Substitutions in a minibinder against an HMA domain-containing protein

Target, from Hyphomicrobiales: MSNLTDLSLVLKGFQMETVEMNVVGMDCASCVAKVDKGLRALPGVLDVNVSLNSTIAIVQIDPEIIGADILHETVVDLGYKVSN

Starting binder, 94 residues: SSEVRRKAREILRSLPRDFSREAAEAYARLVRKRLKGLSEDQAERIREAMIEVQEGNEKAIEKLADVAEELSEEKREKLLEEIARFVRYVRRAQ

A model of the two together, with the target as the first chain:
Amino acid sequence: MSNLTDLSLVLKGFQMETVEMNVVGMDCASCVAKVDKGLRALPGVLDVNVSLNSTIAIVQIDPEIIGADILHETVVDLGYKVSN
Amino acid sequence: SSEVRRKAREILRSLPRDFSREAAEAYARLVRKRLKGLSEDQAERIREAMIEVQEGNEKAIEKLADVAEELSEEKREKLLEEIARFVRYVRRAQ
Repeated sequence: MSNLTDLSLVLKGFQMETVEMNVVGMDCASCVAKVDKGLRALPGVLDVNVSLNSTIAIVQIDPEIIGADILHETVVDLGYKVSN
Repeated sequence: SSEVRRKAREILRSLPRDFSREAAEAYARLVRKRLKGLSEDQAERIREAMIEVQEGNEKAIEKLADVAEELSEEKREKLLEEIARFVRYVRRAQ
């Protein structure tokens, strides 16, 4: 399975940035799914990996379309907090 | 203003017409998050205009211009930036 960071994305002119967030308040599988779905729905989000055990969301984005500030706001709008 | 309308028309002239309604709706939600201080009515009208761009640029331009006239000059410029970024988003989805 090819990762979105593969060479074909670079050749098409995509820039890639990885944003790591600690998402406070995820304590169940449905919480994880809500965060995953909410982030994936944003224009410019290329991939999302959310871990319940670590409460970490790792998000790959196109920085020309979207930035970390919007990812943080989206998580807050879903009812969670983002910590350092 | 006539300058905002002119710039919007210039930017939208380059927009591919084969994007999905779902892409436009997703991008409208992103615009709402970035363009702070919009009333619910203003945000809905921007969303409608972005969907209508696919269907006909002139109607969308008129709706965007109407909302832009209600916004501060700073927010008008941010709206133009969002329209330009939307074009880039659509092109990259090709």

In the starting model, binder helices 2 and 5 covered a hydrophobic patch formed by target P43, I65, I66 and I70. Around its rim, binder K33, K36 and R92 formed salt bridges with target D77, E73 and the D62/E64 pair, respectively. All structures and binding changes described here came from computation, and none was checked by experiment. Each variant was compared with the parent sequence, meaning the best design up to that point, and every substitution was in the binder.

1. S14L replaced a helix 1 serine that had no steady contact with the target. The variant was predicted to bind far better and became the parent sequence. L14 packed against target V10 and L11, and the binder shifted so that its A84, R85 and V87 reached target D6, L9 and V10, respectively. Binder L30 lost target I66, and R92 lost its salt bridge to target E64. The leucine probably gave the target's N-terminal helix a hydrophobic partner that serine could not provide.

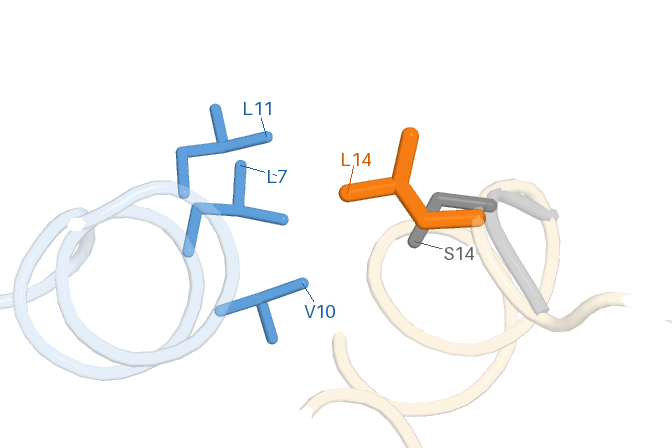
S14L beside target L7, V10 and L11, with the old binder overlaid on the new pose (old side chain gray, new orange, target residues blue). Only one of the repeated predictions is pictured each time, with dashes for its possible hydrogen bonds; the description keeps to bonds found in a majority of the models.

2. Y89L and R91Q were combined in helix 5. Y89 had packed against target P43 and I65, while R91 only grazed target V10 and L11. Predicted affinity was far lower, and no reliable binding pose emerged. Leucine may have covered the patch less well than the aromatic ring, but the two effects could not be separated.

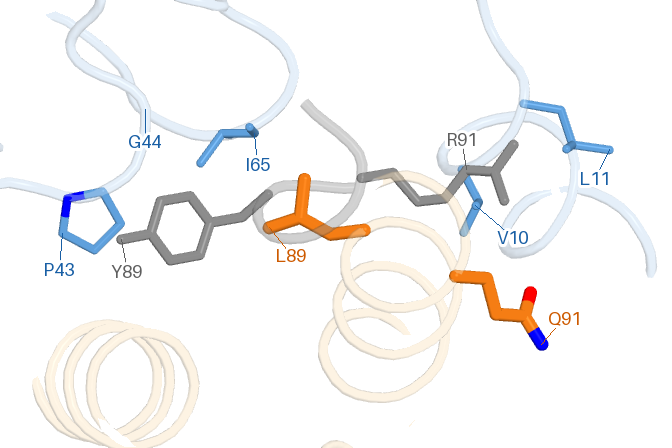
Y89L and R91Q overlaid on the parent pose, with target V10, L11, P43, G44 and I65.

3. L14P and A84G altered the leucine lying against target V10 and L11 and a helix 5 alanine touching target D6. The pair was predicted to weaken binding greatly, leaving the binder's placement uncertain. Proline and glycine both tend to destabilize helices, so either could have been responsible.

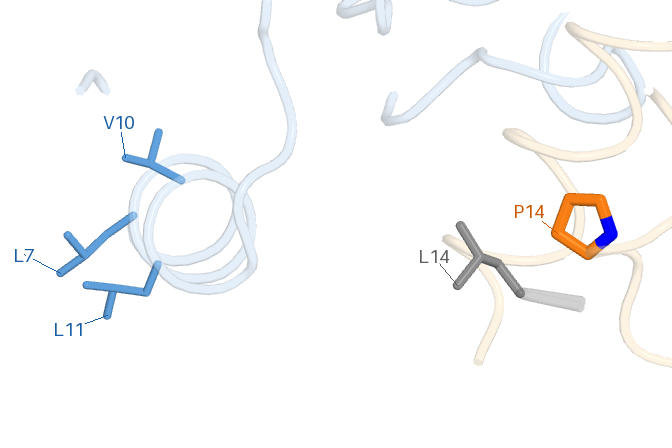
L14P near target L7, V10 and L11.

4. R85H and R92K exchanged helix 5 arginines. R85 had packed against target L9 and I65 and hydrogen-bonded to the E64 backbone. R92 had touched target F14, hydrogen-bonded to the Q15 backbone and formed a salt bridge with D62. The variant was predicted to bind much worse and had no dependable pose. Histidine lacks arginine's reach and lysine its broad hydrogen-bonding head, and either loss may have mattered.

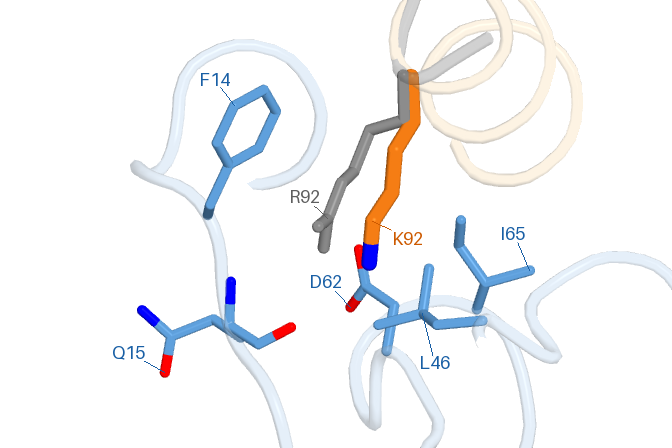
R92K overlaid on the parent pose, with target F14, Q15, L46, D62 and I65.

5. K33L changed a helix 2 lysine that lay against target I70 and formed a salt bridge with D77. Predicted affinity was lower. L33 still packed against I70, but the salt bridge was gone, suggesting that this rim position benefited from a positive tip as well as a nonpolar stem.

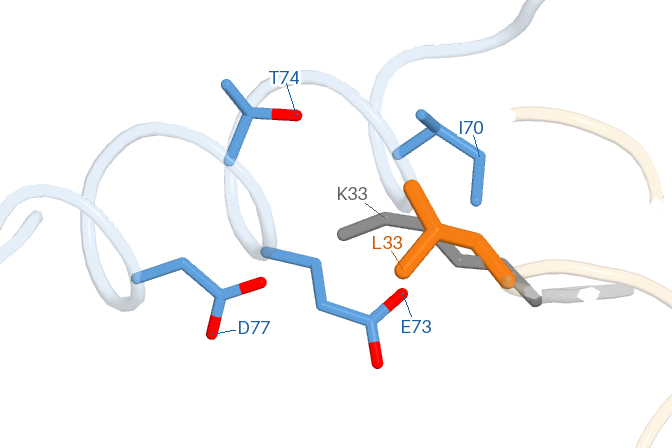
K33L with target I70, E73, T74 and D77.

6. R85F, on its own, replaced the arginine that touched target L9, I65 and the E64 backbone. It was predicted to weaken binding sharply, and the model could not place the binder with confidence. Phenylalanine is hydrophobic enough for L9 and I65, but its rigid ring cannot donate the backbone hydrogen bond, which may explain the loss.

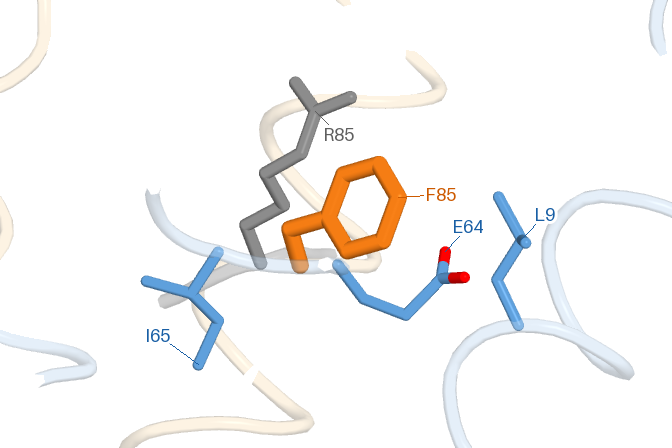
R85F with target L9, E64 and I65.

7. R6I in helix 1 was paired with L80Q in helix 5. R6 had only brushed target N3, and L80 had scarcely reached target D6. This variant was predicted to bind far worse, with no trustworthy pose. Such marginal contacts did not explain a loss of that size.

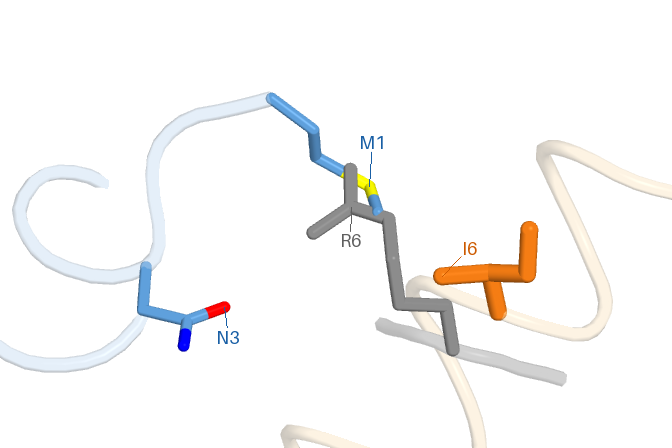
R6I near target M1 and N3.

8. R88H changed a well-connected helix 5 residue. R88 had hydrogen-bonded to the backbone of target L9, K12 and G13, packed against L9, E64 and I65, and formed a salt bridge with D62. Predicted affinity was much lower. H88 touched target F14 and I65 and hydrogen-bonded to D62, but the backbone bonds and salt bridge disappeared. Binder L14 also lost target L11, although A84 gained target L9 and R85 packed against E64. Histidine was probably too short and too weakly charged to tie these parts of the target together.

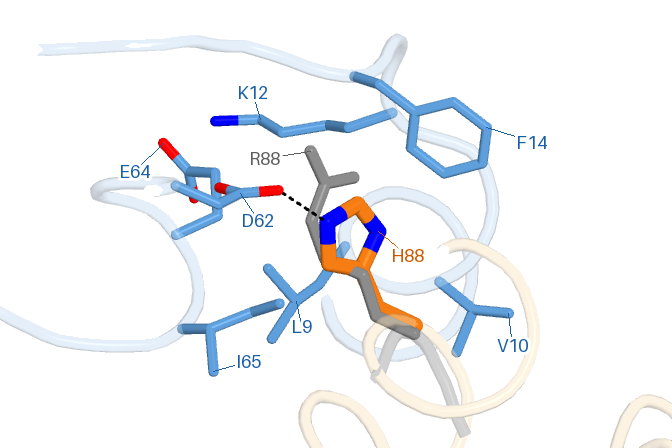
R88H with target L9, V10, K12, F14, D62, E64 and I65.

9. A26T and R85P replaced a helix 2 alanine resting on target P43 and the arginine bridging target L9, E64 and I65. Together they were predicted to weaken binding severely, and no convincing pose remained. Proline removed the arginine's hydrogen-bonding group and may have distorted helix 5. The threonine's own effect was unknown.

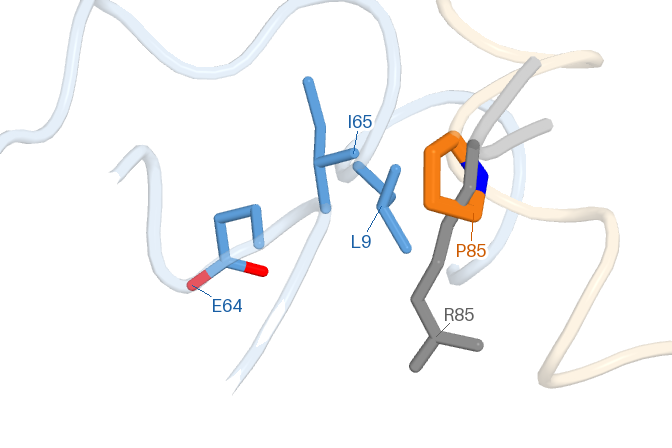
R85P overlaid on the parent pose, with target L9, E64 and I65.

10. E10I and Y89W changed a helix 1 glutamate that packed against target L7 and the tyrosine over target P43 and I65. The result was predicted to bind far worse, without a well-defined pose. Tryptophan may have fitted the tyrosine's space poorly, though E10I could equally have contributed.

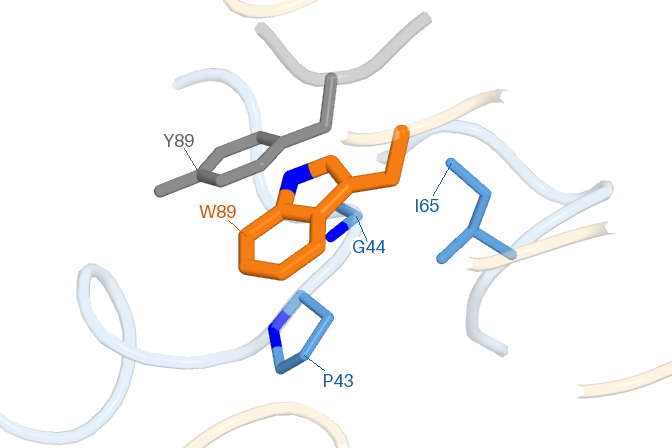
Y89W with target P43, G44 and I65.

11. R88L put leucine in place of the arginine that linked target D62 with the backbone of L9, K12 and G13. Predicted affinity fell steeply, and the binder's position became uncertain. Leucine can supply neither charge nor side-chain hydrogen bonds. Taken with R88H, this suggested that the site needed arginine's long, charged donor group.

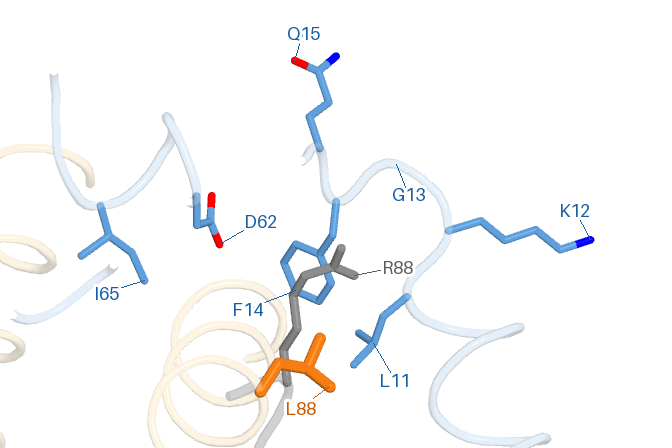
R88L with target L11, K12, G13, F14, Q15, D62 and I65.

12. K7R came with Y89M. K7, in helix 1, had packed against and hydrogen-bonded to target N3, and Y89 had covered target P43 and I65. The variant was predicted to bind much worse and gave no reliable pose. Every replacement of Y89 so far had accompanied a large loss, hinting at a preference for tyrosine's shape, but each had come with a second substitution.

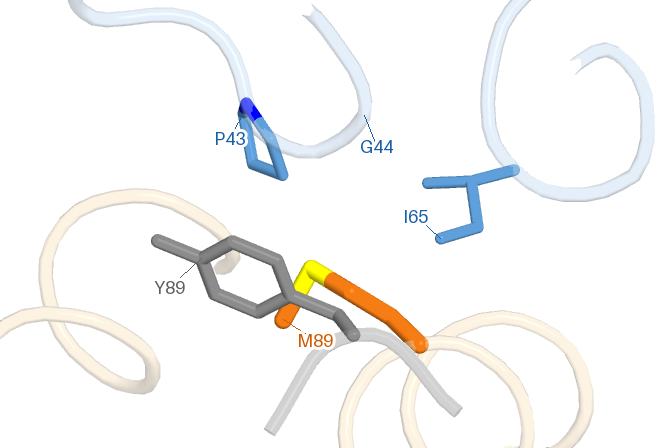
Y89M with target P43, G44 and I65.

13. L30V shortened a helix 2 leucine lying on target P43 and I70, while R85Y replaced the arginine at target L9, E64 and I65. Predicted affinity was far lower, with the binding mode unresolved. Tyrosine may have shared phenylalanine's difficulty in standing in for a flexible arginine, and valine may have left a gap over the patch.

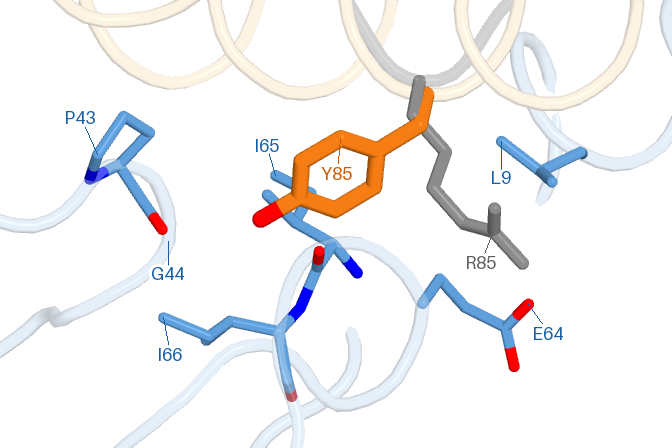
R85Y overlaid on the parent pose, with target L9, P43, G44, E64, I65 and I66.

14. L14I swapped the leucine against target V10 and L11 for its isomer. It was predicted to bind worse. I14 touched the same residues, so the contacts alone did not account for the difference. Branching next to the backbone may have made the fit less snug or the helix less stable.

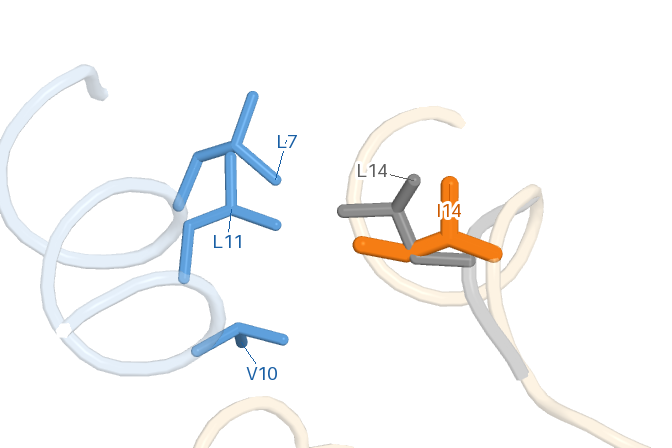
L14I beside target L7, V10 and L11.

15. L80S replaced the leucine that only just reached target D6. This single substitution was predicted to weaken binding greatly, and no credible pose was found. With so little direct contact to lose, the likelier explanation was that a hydrophobic side chain here supported the binder's own fold, which would also fit the L80Q variant.

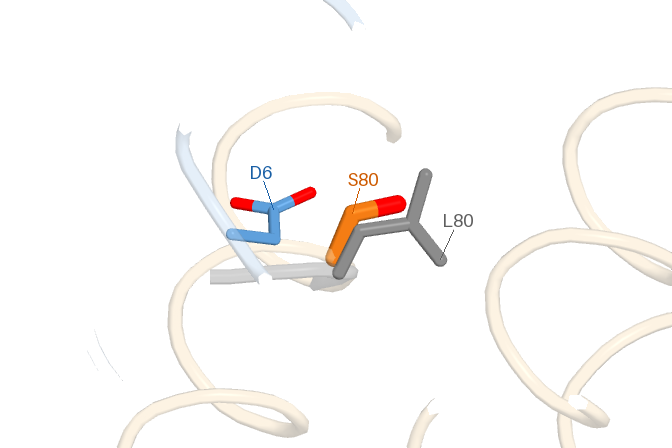
L80S overlaid on the parent pose, with target D6.

16. L80M and R85N changed that same leucine near target D6 and the arginine contacting target L9, E64 and I65. The variant was predicted to bind far worse and could not be docked confidently. Asparagine can donate hydrogen bonds but was probably too short to reproduce the arginine's contacts. Whether methionine alone would be tolerated remained open.

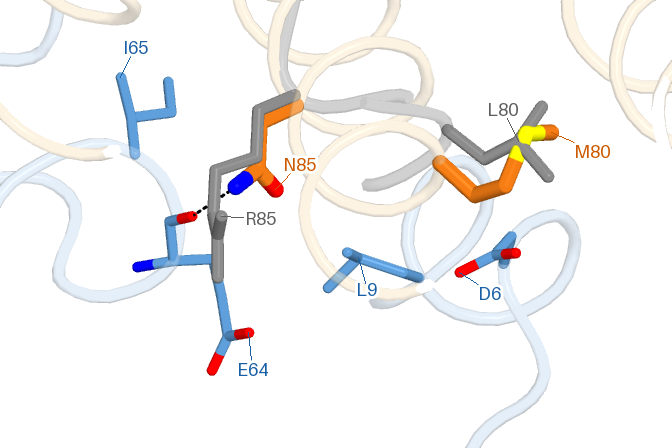
R85N and L80M with target D6, L9, E64 and I65.

17. R6K and R91Q replaced peripheral arginines, the first grazing target N3 and the second target V10 and L11. Predicted affinity was much lower. K6 made no steady contact, and Q91 lightly touched target V10 and F14. Binder R88 gained target F14, but L14 lost L11, A84 lost D6 and R85 lost I65. That loosening of the packing may have mattered more than the arginines' own contacts, though it could not be traced to either substitution.

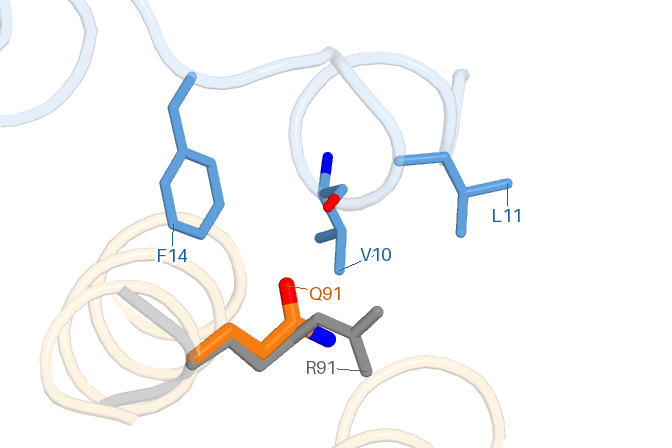
R91Q with target V10, L11 and F14.

18. M50F and L80I changed a helix 3 methionine with no steady target contact and the leucine at the fringe of target D6. The variant was predicted to bind better and became the parent sequence. F50 still made no steady contact, and I80 still only brushed D6, so the interface did not explain the gain. Better packing within the binder was one possibility, with neither substitution isolated.

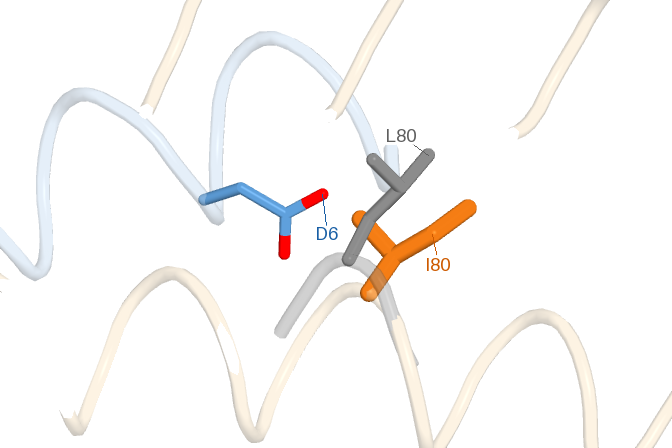
L80I near target D6.

19. K7R was combined with F19V. In this parent sequence K7 packed against target N3, while F19, in a loop, had no steady target contact. The pair was predicted to strengthen binding and was kept. R7 formed a salt bridge with target D6, and binder R6 gained a hydrogen bond to N3. Binder A84 lost D6, and V19 made no steady contact. The new polar pairings plausibly helped, but F19V may have contributed, and K7R had earlier accompanied a large loss when paired with Y89M.

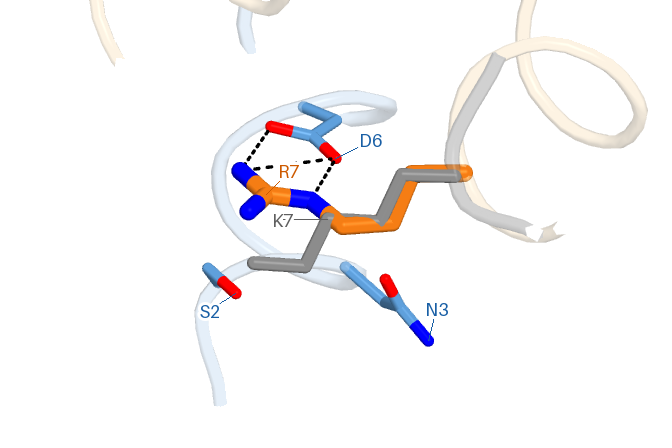
K7R with target S2, N3 and D6.

The best design overall carried K7R, S14L, F19V, M50F and L80I. It was predicted to bind far better than the starting binder, and its interface was modelled with confidence.

Final sequence: SSEVRRRAREILRLLPRDVSREAAEAYARLVRKRLKGLSEDQAERIREAFIEVQEGNEKAIEKLADVAEELSEEKREKLIEEIARFVRYVRRAQ

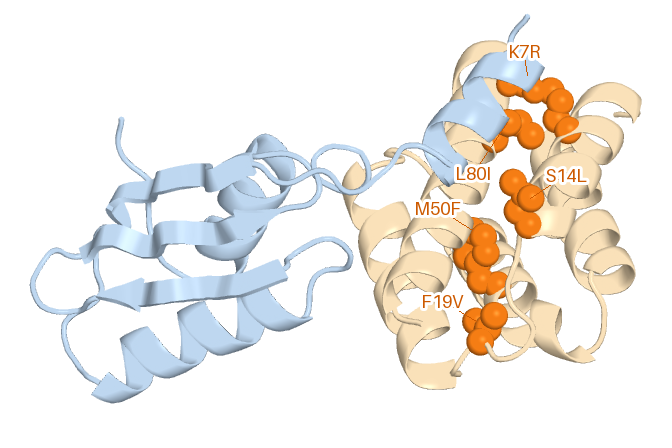
The final complex, with the target pale blue, the binder pale orange and side chains that differ from the start as orange spheres.

The predictions favored a binder covering two hydrophobic areas. Target V10 and L11 were best met by leucine at binder position 14, ahead of serine or isoleucine, with V87 alongside. Target P43, I65 and I70 were covered by binder A26, Y27, L30 and Y89, although none of these was varied alone. Between the areas, the predictions favored arginine at binder positions 85 and 88, where a long side chain could lie against target L9 and I65 while hydrogen-bonding to the backbone and, for R88, pairing with D62.

At the acidic rim, they favored keeping the charge of binder K33 opposite target D77. Binder K36 opposite E73 and R7 opposite D6 followed the same pattern, with less direct evidence. They argued against shorter or aromatic replacements for R85 and R88, against polar residues at position 80 and, more tentatively, against replacing Y89 or putting proline in the interface helices. Even residues that hardly touched the target could not be assumed free to change.